User: The target is bacterial cytidine deaminase: MSLPLAQMLELAAQARSRAYAPYSKFLVGACVRSGSGAFFTGCNCENASYPLGICAETAALAAMVQAGEREVQDILVLGSGQGAASALVTPCGGCRQRILEFGHEGTRIHAAAFDEAGRLTVQRSFTLGELLPFAFGLEEPRA

The starting binder is: GKKEEVKELIELLEKFVKEMDQRLIKEIIDKSNDLVEKFPAGDPFQLALQPVGYYIYHQDIFQIKPIIEKLKKLLQ

Modelled complex:
Amino acid sequence: MSLPLAQMLELAAQARSRAYAPYSKFLVGACVRSGSGAFFTGCNCENASYPLGICAETAALAAMVQAGEREVQDILVLGSGQGAASALVTPCGGCRQRILEFGHEGTRIHAAAFDEAGRLTVQRSFTLGELLPFAFGLEEPRA
Amino acid sequence: GKKEEVKELIELLEKFVKEMDQRLIKEIIDKSNDLVEKFPAGDPFQLALQPVGYYIYHQDIFQIKPIIEKLKKLLQ
């Protein structure tokens, strides 16, 4: 595992530990690596009005934009409920589209999880294109 | 038993995917969170159930449909 990916994993785990998810009971942390190589993190922040909940990926992207950056190189996502082992999760449909705004079909999304021993590993990586069979962007051929 | 509870949850999930009835959301989240605690960590049921509340919270039927199929397979 590369040094940047190992660092993203640790940063996402730290962000996850601070999540506010009283409704789903599922804590998510995310770490974005920008085009400059800088890291930005986020955790989910749920709301009693569920549509107002903010996913970890959205929070991380907002932090990147706040810092003046507009390009996602890759993103790592870590989610878990109660217990030592966690299910592998990928970004929800809305957050896939939000990532596309600053990325492209080749942008890598790393899904991490805790194993039964509580060890944190990247379980699988996808391209954004694999997760978004139909994507829209400003550079569509007919534009 | 807990397998019958899984069957009941699948029925609610299928209804939600078909109807998008907002009134089912809290019931599904509560049932899935209670049910996940009835399986040991790392058990295939625990792993399949763990993110259900999260995906229902976000109404992500794209992610829910594969989980329904996985739970059905585990019950066979």
């Amino acid at each position: 595992m590369s040094l940047p990916l190992a660092q993203m994993l640790e940063l996402a785990a730290q962000a996850r530990s601070r999540a506010y998810a009283p409704y789903s009971k599922f804590l998510v942390g995310a770490c974005v690596r920008s085009g400059s190589g800088a890291f930005f993190t986020g955790c989910n922040c749920e709301n009693a009005s569920y549509p107002l909940g903010i996913c970890a990926e959205t929070a991380a992207l907002a932090a990147m934009v706040q810092a003046g950056e507009r390009e996602v190189q890759d993103i790592l996502v870590l989610g878990s409920g109660q217990g030592a082992a966690s299910a592998l999760v990928t970004p929800c449909g809305g957050c896939r589209q939000r990532i596309l705004e600053f990325g492209h079909e080749g942008t890598r999304i790393h899904a991490a999880a805790f194993d039964e021993a509580g060890r944190l590993t990247v379980q699988r990586s996808f391209t954004l294109g694999e997760l978004l069979p139909f994507a829209f962007g400003l550079e569509e051929p007919r534009a | 038993g807990k397998k019958e509870e899984v069957k009941e949850l699948i029925e609610l999930l299928e209804k939600f995917v078909k109807e998008m009835d907002q009134r089912l959301i809290k019931e599904i989240i509560d049932k899935s969170n209670d049910l996940v605690e009835k399986f040991p960590a790392g058990d295939p049921f625990q792993l399949a159930l763990q993110p259900v509340g999260y995906y229902i919270y976000h109404q992500d039927i794209f992610q829910i449909k594969p989980i329904i199929e996985k739970l059905k397979k585990l019950l066979q």

Model: All structures and binding effects discussed here are computed, not measured.

User: What do I29M, A41D, P51L and K70E do together in the first trial?

Model: Binder Ile29 touches target Tyr50, Ala41 grazes target Ala84, Ala85 and Glu116, and Pro51 meets target Phe26 and Ala87. Binder Lys70 has no lasting contact. The set is predicted to strengthen binding and becomes the baseline. Met29 adds target Tyr23 and Ser24, Asp41 hydrogen-bonds to the target backbone at Ala84 and Ala85, and Leu51 adds target Val89, while Glu70 stays unengaged. Broader packing and new hydrogen bonds may both help, but no single mutation can be credited.

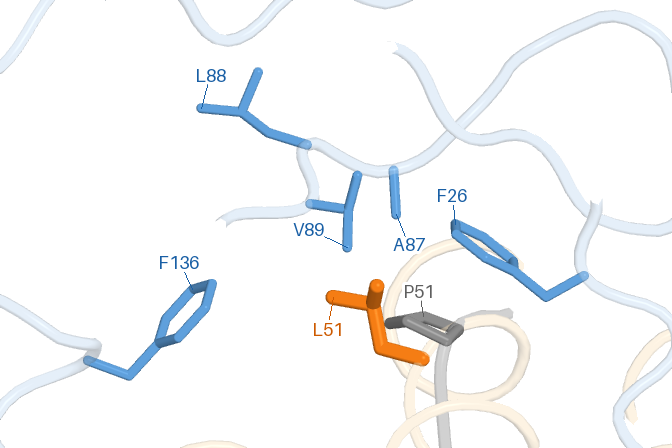
P51L beside target Phe26, Ala87 and Val89, with the old side chain gray, the new one orange and target residues blue. Dashes in these pictures mark polar contacts in a single prediction; the discussion ignores those that don't recur across predictions.

User: What about G42E, Q50M, Y57M and D60N?

Model: Binder Gly42 skims target Ala85 and Glu116. The others hydrogen-bond to the target backbone: Gln50 along the loop around Gln82, Tyr57 at Asn47 and Tyr50, and Asp60 at Gly93. The calculation strongly disfavors this set. No reliable binding arrangement emerges, possibly because the methionines cannot replace those polar bonds.

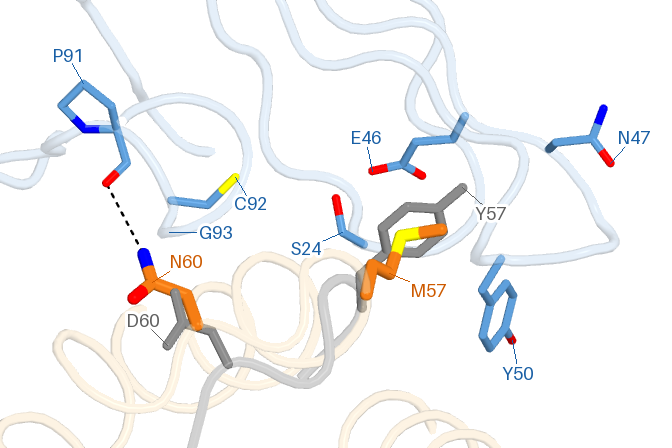
Y57M and D60N with target Asn47, Tyr50 and Gly93.

User: And M29A alone?

Model: Met29, on binder helix 2, lies against target Tyr23, Ser24 and Tyr50. With alanine, the modelled interaction gets weaker. Ala29 hardly reaches the two tyrosines, suggesting that this position needs length to cover their rings.

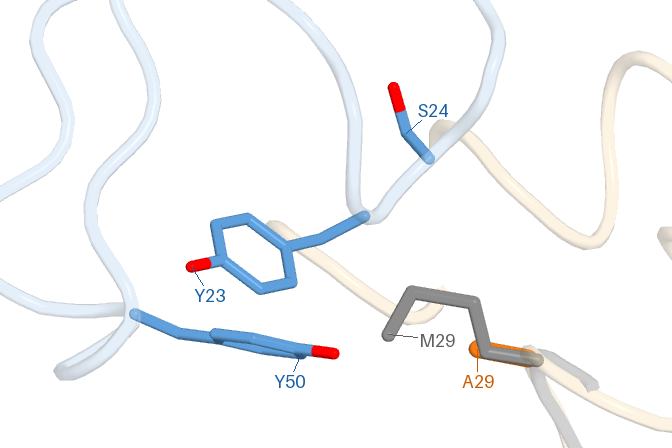
M29A with target Tyr23, Ser24 and Tyr50.

User: How does G53A fare?

Model: Gly53, on binder helix 3, only brushes target Ser24. The mutation is favored by the calculation and joins the baseline. Ala53 rests against that serine, and binder Gln63 gains a hydrogen bond to the backbone of target Pro91. The methyl probably fills a small gap and may steady the helix.

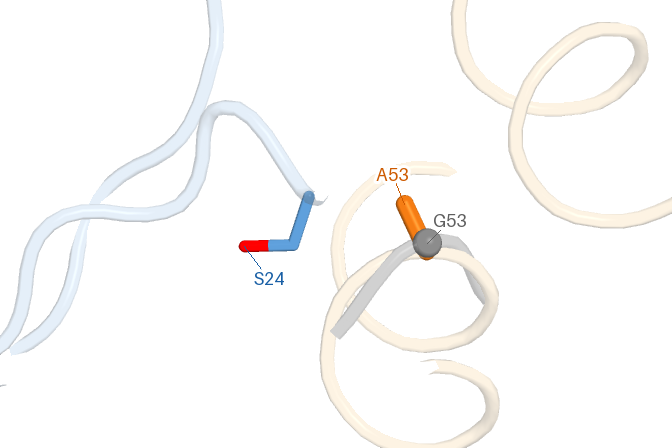
G53A with target Ser24.

User: What happens with L13M?

Model: Leu13, on binder helix 1, makes no sustained contact with the target. Predicted binding is about the same, so leucine stays. Methionine is equally uninvolved, which probably explains the result.

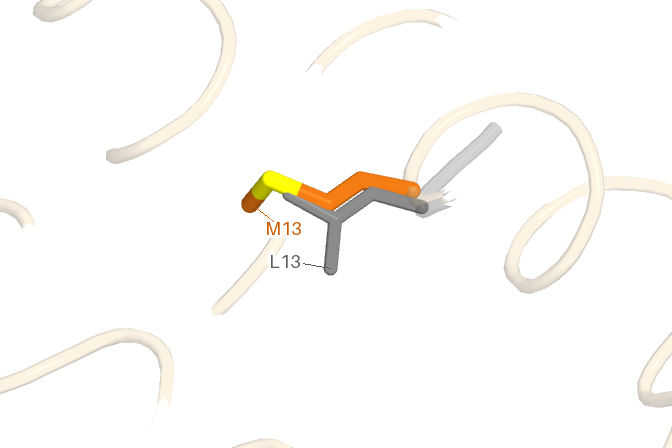
L13M, with no target residue near enough to draw.

User: And V36T?

Model: Val36, on binder helix 2, leans on target Gln82. The calculation has no clear preference, and the baseline keeps valine. Threonine, similar in size but more polar, only grazes Gln82, suggesting that this contact contributes little.

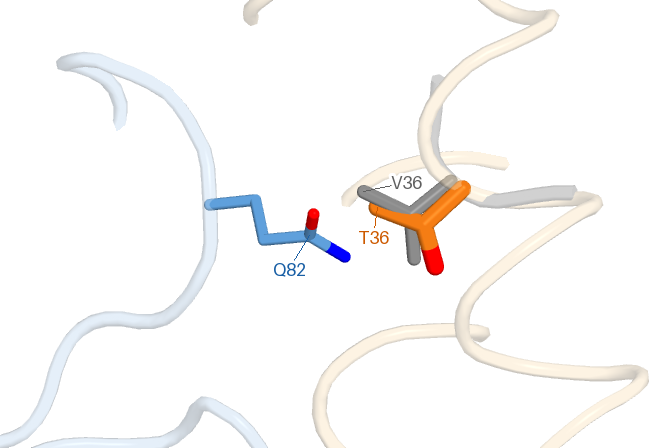
V36T with target Gln82.

User: What does E37A do next door?

Model: Binder Glu37 has only a faint contact with target Gln82. The modelled interaction is essentially unchanged, and the mutation is not kept. Ala37 loses that contact, and binder Val36 loses its own, again suggesting that side-chain packing here is dispensable.

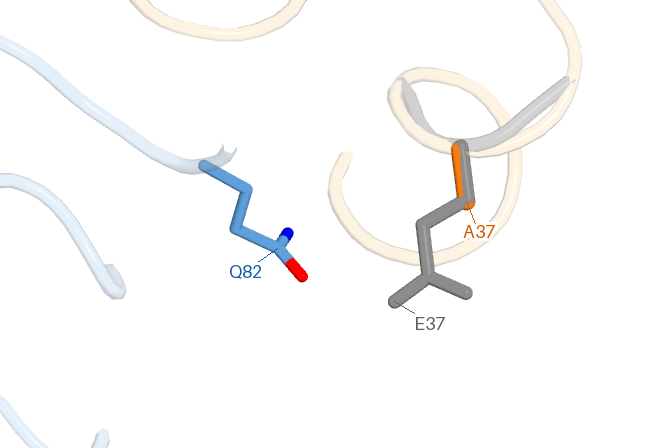
E37A with target Gln82.

User: How about L47P?

Model: Leu47, on binder helix 3, lies along target Ala85, Ser86 and Ala87. By the model, the variant is about as likely to bind, so leucine remains. Proline still meets both alanines. Binder Asn33 swaps a backbone hydrogen bond from target Gln82 to Ser24, binder Asp41 loses one, and binder Phe62 reaches target Phe134, so gains and losses may cancel.

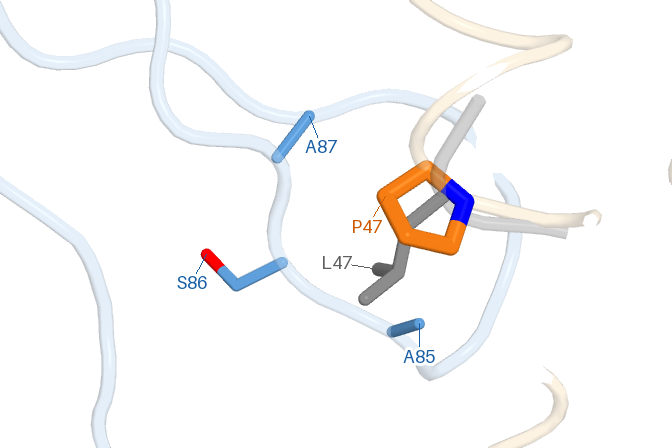
L47P with target Ala85, Ser86 and Ala87.

User: What comes of D41E, Q46E, H58Q and E70K?

Model: Binder Asp41 bonds to the target backbone at Ala84 and Ala85, as binder Gln46 does at Gln82. His58 skims target Cys55, and Glu70 has no regular partner. This combination is predicted to weaken binding. Glu41 keeps its bonds, Gln58 meets target Cys92 and Lys70 stays free, but Glu46 and binder Asn33 lose their bonds to target Gln82. That may contribute, though the contacts do not single out a cause.

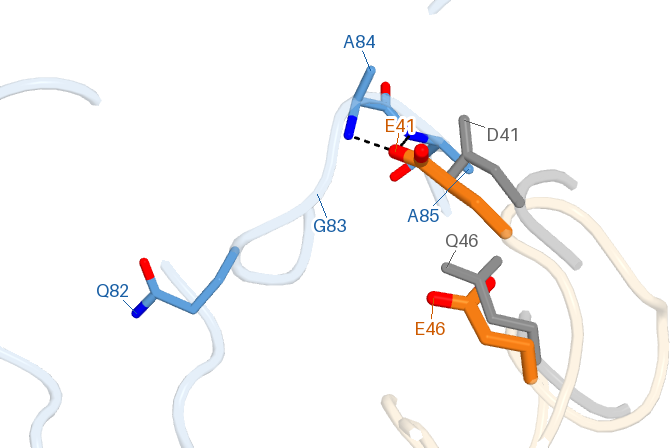
D41E and Q46E with target Gln82, Gly83, Ala84 and Ala85.

User: And a trial of M29L, D41E, Q46Y and Q50E?

Model: Binder Met29 covers target Tyr23, Ser24 and Tyr50, while binder Asp41, Gln46 and Gln50 hydrogen-bond along the target backbone between Gly81 and Ala85. The variant is less likely to bind, by the model. Leu29 loses target Ser24, Glu41 loses its bond to target Ala85, and Tyr46 merely brushes the loop. Glu50 gives up bonds to target Gln82 and Ala85 while gaining Ala87. Charged glutamate lacks glutamine's hydrogen-bond donor, so it may suit this backbone less well.

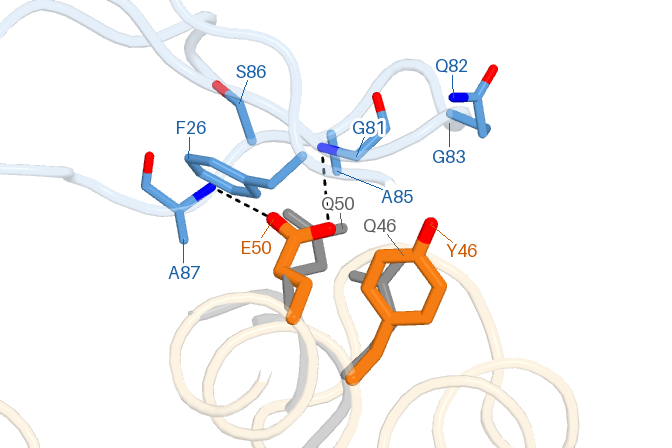
Q50E and Q46Y with target Phe26, Gly81, Gln82 and Ala87.

User: What about V36A?

Model: Binder Val36 still sits against target Gln82. With alanine, the modelled interaction gets stronger, and this becomes the baseline. Ala36 has no persistent target contact. Binder Asn33 and Gln46 lose their bonds to target Gln82, and Asn33 trades the backbone of target Tyr23 for that of Ser24. A side chain smaller than valine or threonine may let the helix settle differently, but the contacts offer no clear explanation.

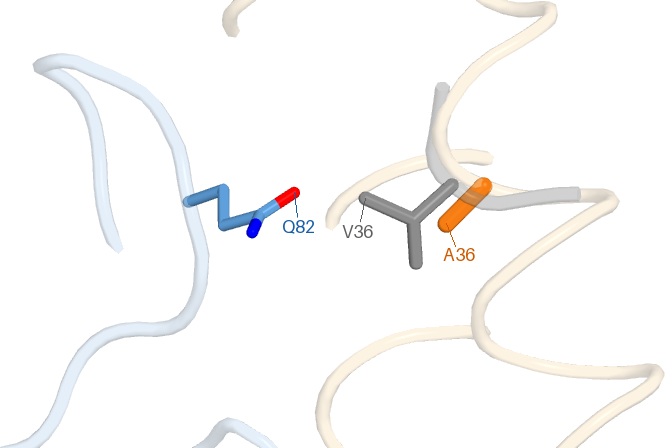
V36A with target Gln82.

User: How do M29F, Y54H, I56L and H58Q fare?

Model: Binder Met29 touches target Tyr23, Ser24 and Tyr50, Tyr54 covers target Phe26, Val28 and Val89, and His58 meets target Cys92. Binder Ile56 is unengaged. By the model, binding becomes much less likely. Phe29 and Gln58 keep their partners and Leu56 gains none, but His54 retains only Phe26. Binder Leu51 also loses target Val89, and binder Asp60 loses target Cys92 and Gly93. Poorer coverage of the hydrophobic patch is one plausible cause.

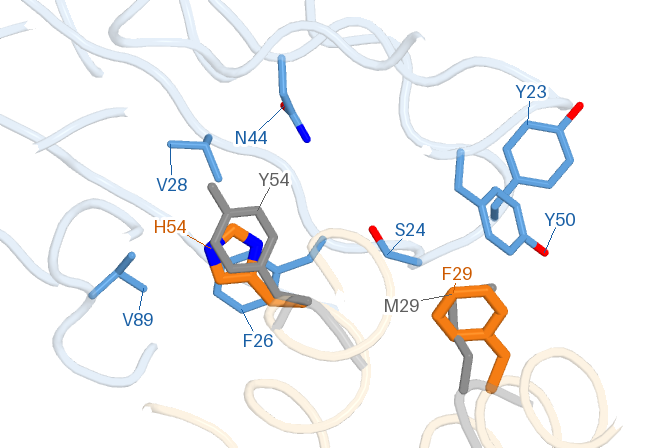
Y54H and M29F with target Tyr23, Phe26, Val28, Tyr50 and Val89.

User: What follows from I25L, L47A, L51I and A53R?

Model: Binder Ile25 touches target Tyr50, Leu47 meets target Ser86 and Ala87, Leu51 covers target Phe26, Ala87 and Val89, and Ala53 now just grazes target Ser24. The modelled interaction gets far weaker. Leu25 and Ile51 keep their partners, Ala47 scarcely reaches its loop, and Arg53 bonds to the target backbone at Tyr23 and Ser24. Binder Met29, Asn33 and Asp41 all lose contacts, perhaps because arginine crowds the interface.

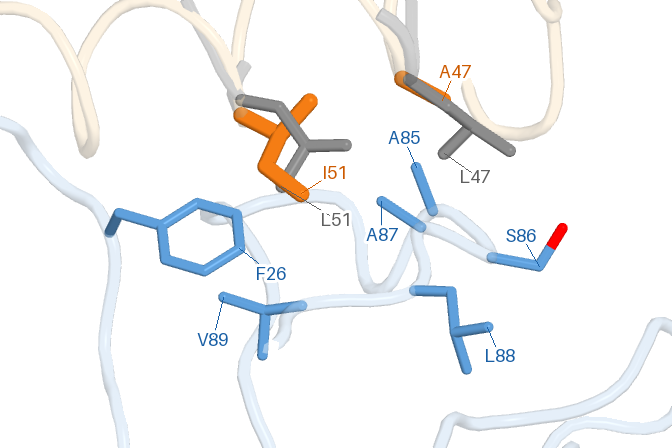
L51I and L47A with target Phe26, Ser86, Ala87 and Val89.

User: And Q46Y, L47I, L51M and Q63E?

Model: Binder Gln46 skims target Gln82, and both leucines sit as just described. Gln63, on binder helix 4, hydrogen-bonds to target Thr90 and the backbone of Pro91. The set is heavily disfavored by the calculation. Tyr46 gains a backbone bond to target Gln82, and Glu63 exchanges its Pro91 bond for a salt bridge with target Arg96. However, Ile47 loses target Ser86, Met51 only brushes target Leu88, and binder Tyr54 and Tyr55 lose target Val89. The new polar contacts apparently cannot repay the lost packing.

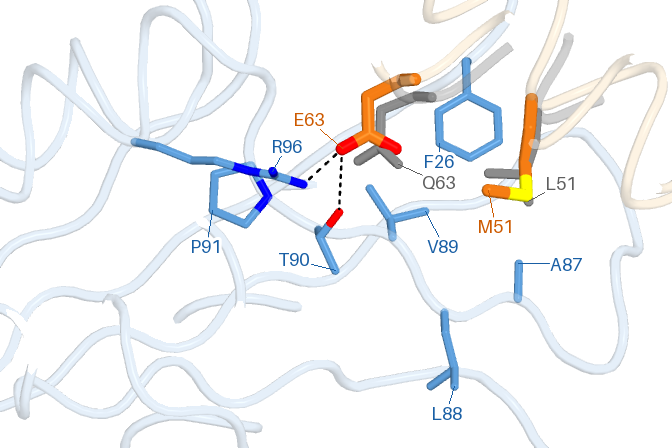
L51M and Q63E with target Phe26, Val89, Thr90 and Arg96.

User: What does A53R do by itself?

Model: Binder Ala53 makes light contact with target Ser24. This mutation alone is predicted to weaken binding greatly. Arg53 bonds to the backbone of target Ser24 and lies against Lys25, while binder Asn33 loses those very contacts. The position seems to have room for a methyl, whereas a long side chain displaces its neighbour.

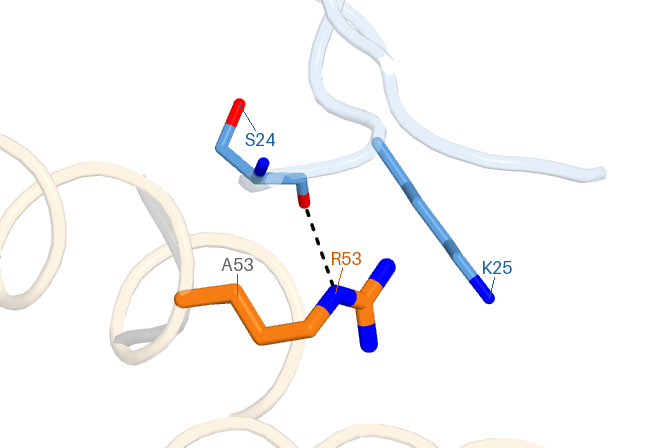
A53R with target Ser24 and Lys25.

User: How about D41E, L47F, Y54F and Q63H?

Model: Binder Asp41 holds target Gly83 and Ala84, Leu47 meets target Ser86 and Ala87, Tyr54 covers the hydrophobic patch, and Gln63 bonds to target Thr90 and Pro91. This design is far less likely to bind, by the model. Both phenylalanines preserve the earlier packing, Glu41 shifts to target Ala85, and His63 bonds to target Thr90 and Arg96 but not Pro91. Altered backbone bonds or the missing tyrosine hydroxyl may matter, though the contacts do not explain so large a drop.

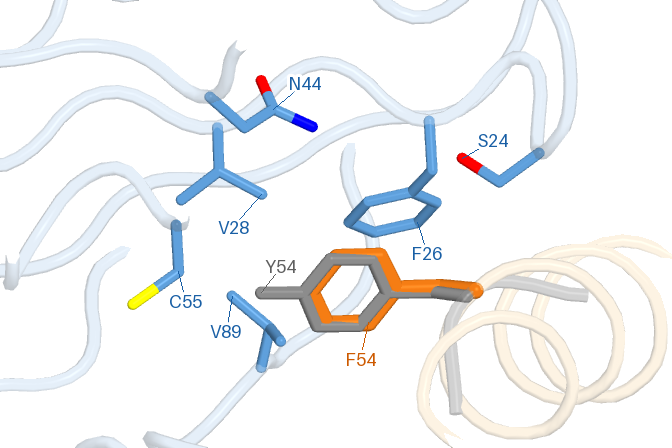
Y54F with target Phe26, Val28 and Val89.

User: What happens with K26Y, N33S, Y54M and Y57H?

Model: Binder Lys26 grazes target Tyr50, Asn33 engages target Ser24 and Lys25, and Tyr54 covers the hydrophobic patch. Binder Tyr57 nestles among target Tyr23, Ser24, Glu46, Tyr50 and Gly53. The calculation sharply disfavors the combination and cannot place the binder with any certainty. Replacing both tyrosines plausibly removes much of the interface's core.

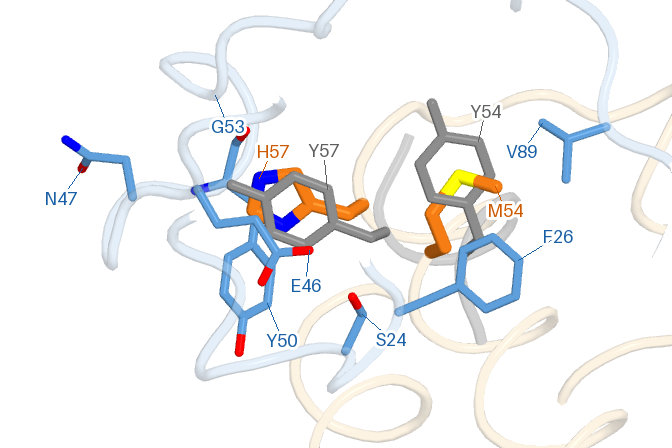
Y57H and Y54M with target Phe26, Glu46, Tyr50 and Val89.

User: And D60M?

Model: Asp60, in a binder loop, touches target Cys92 and hydrogen-bonds to the backbone of Gly93. The modelled interaction gets much weaker. Methionine keeps the Cys92 contact but loses the bond, and binder Leu47 and His58 also shed contacts. A short carboxylate suits a backbone amide, and nonpolar bulk is probably no substitute.

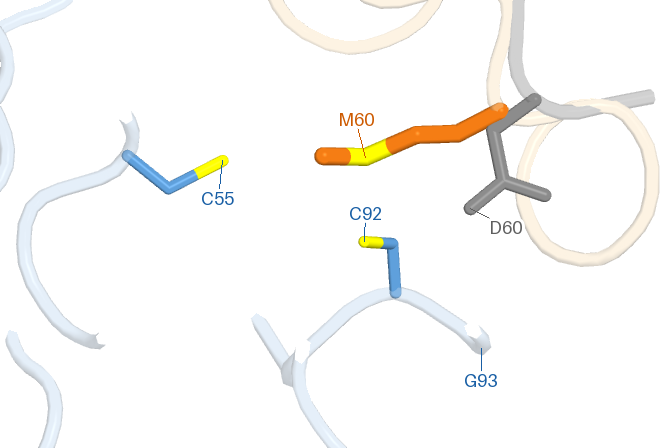
D60M with target Cys55, Cys92 and Gly93.

User: What does Y57R do?

Model: Tyr57, on binder helix 3, fills the site lined by target Tyr23, Ser24, Glu46, Tyr50 and Gly53, bonding to the target backbone at Asn47 and Tyr50. Arginine is predicted to weaken binding severely. It forms a salt bridge with Glu46 and keeps most partners, but loses Gly53 and the Tyr50 bond. The site seems to value tyrosine's ring shape and hydroxyl placement above charge pairing.

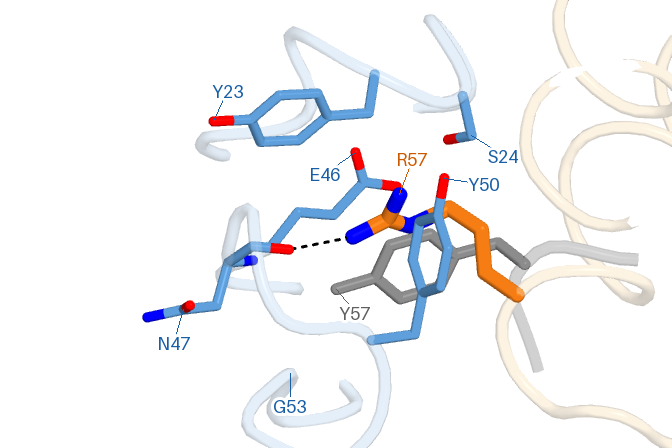
Y57R with target Glu46, Asn47, Tyr50 and Gly53.

User: Which design comes out best overall?

Model: It is the baseline carrying I29M, V36A, A41D, P51L, G53A and K70E. By the model, it is far more likely to bind than the starting design, and its interface is predicted with confidence.

Its sequence is: GKKEEVKELIELLEKFVKEMDQRLIKEIMDKSNDLAEKFPDGDPFQLALQLVAYYIYHQDIFQIKPIIEELKKLLQ

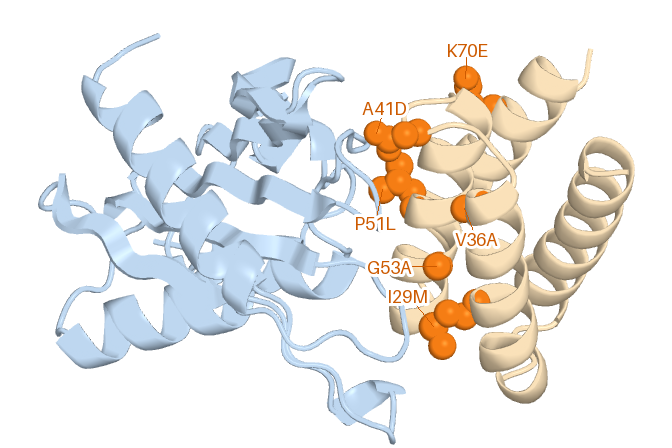
The final complex, with the target pale blue, the binder pale orange and side chains that differ from the start as orange spheres.

User: What does this target want from a binder?

Model: The predictions favor a core of aromatic and nonpolar side chains surrounded by hydrogen bonds to the target backbone. Binder Tyr57 fills the site beside target Asn47 and Tyr50, while binder Leu51, Tyr54 and Tyr55 cover target Phe26, Val28 and Val89. At binder position 29, a long nonpolar side chain such as methionine reaches target Tyr23 and Tyr50.

Among the binder's polar residues, Asp60 has the clearest support, through its bond to target Gly93. Binder Asn33, Asp41, Gln50 and Gln63 also bond to the target backbone, though they are changed only in combinations. Alanine is favored at binder positions 36 and 53, while positions 13, 37 and 47 tolerate the single mutations tried.

The calculation argues against a bulky residue at binder position 53, a short one at 29, a nonpolar replacement for Asp60, and combinations that uncover the hydrophobic patch. It also disfavors designs that gain a salt bridge while giving up close packing and backbone hydrogen bonds.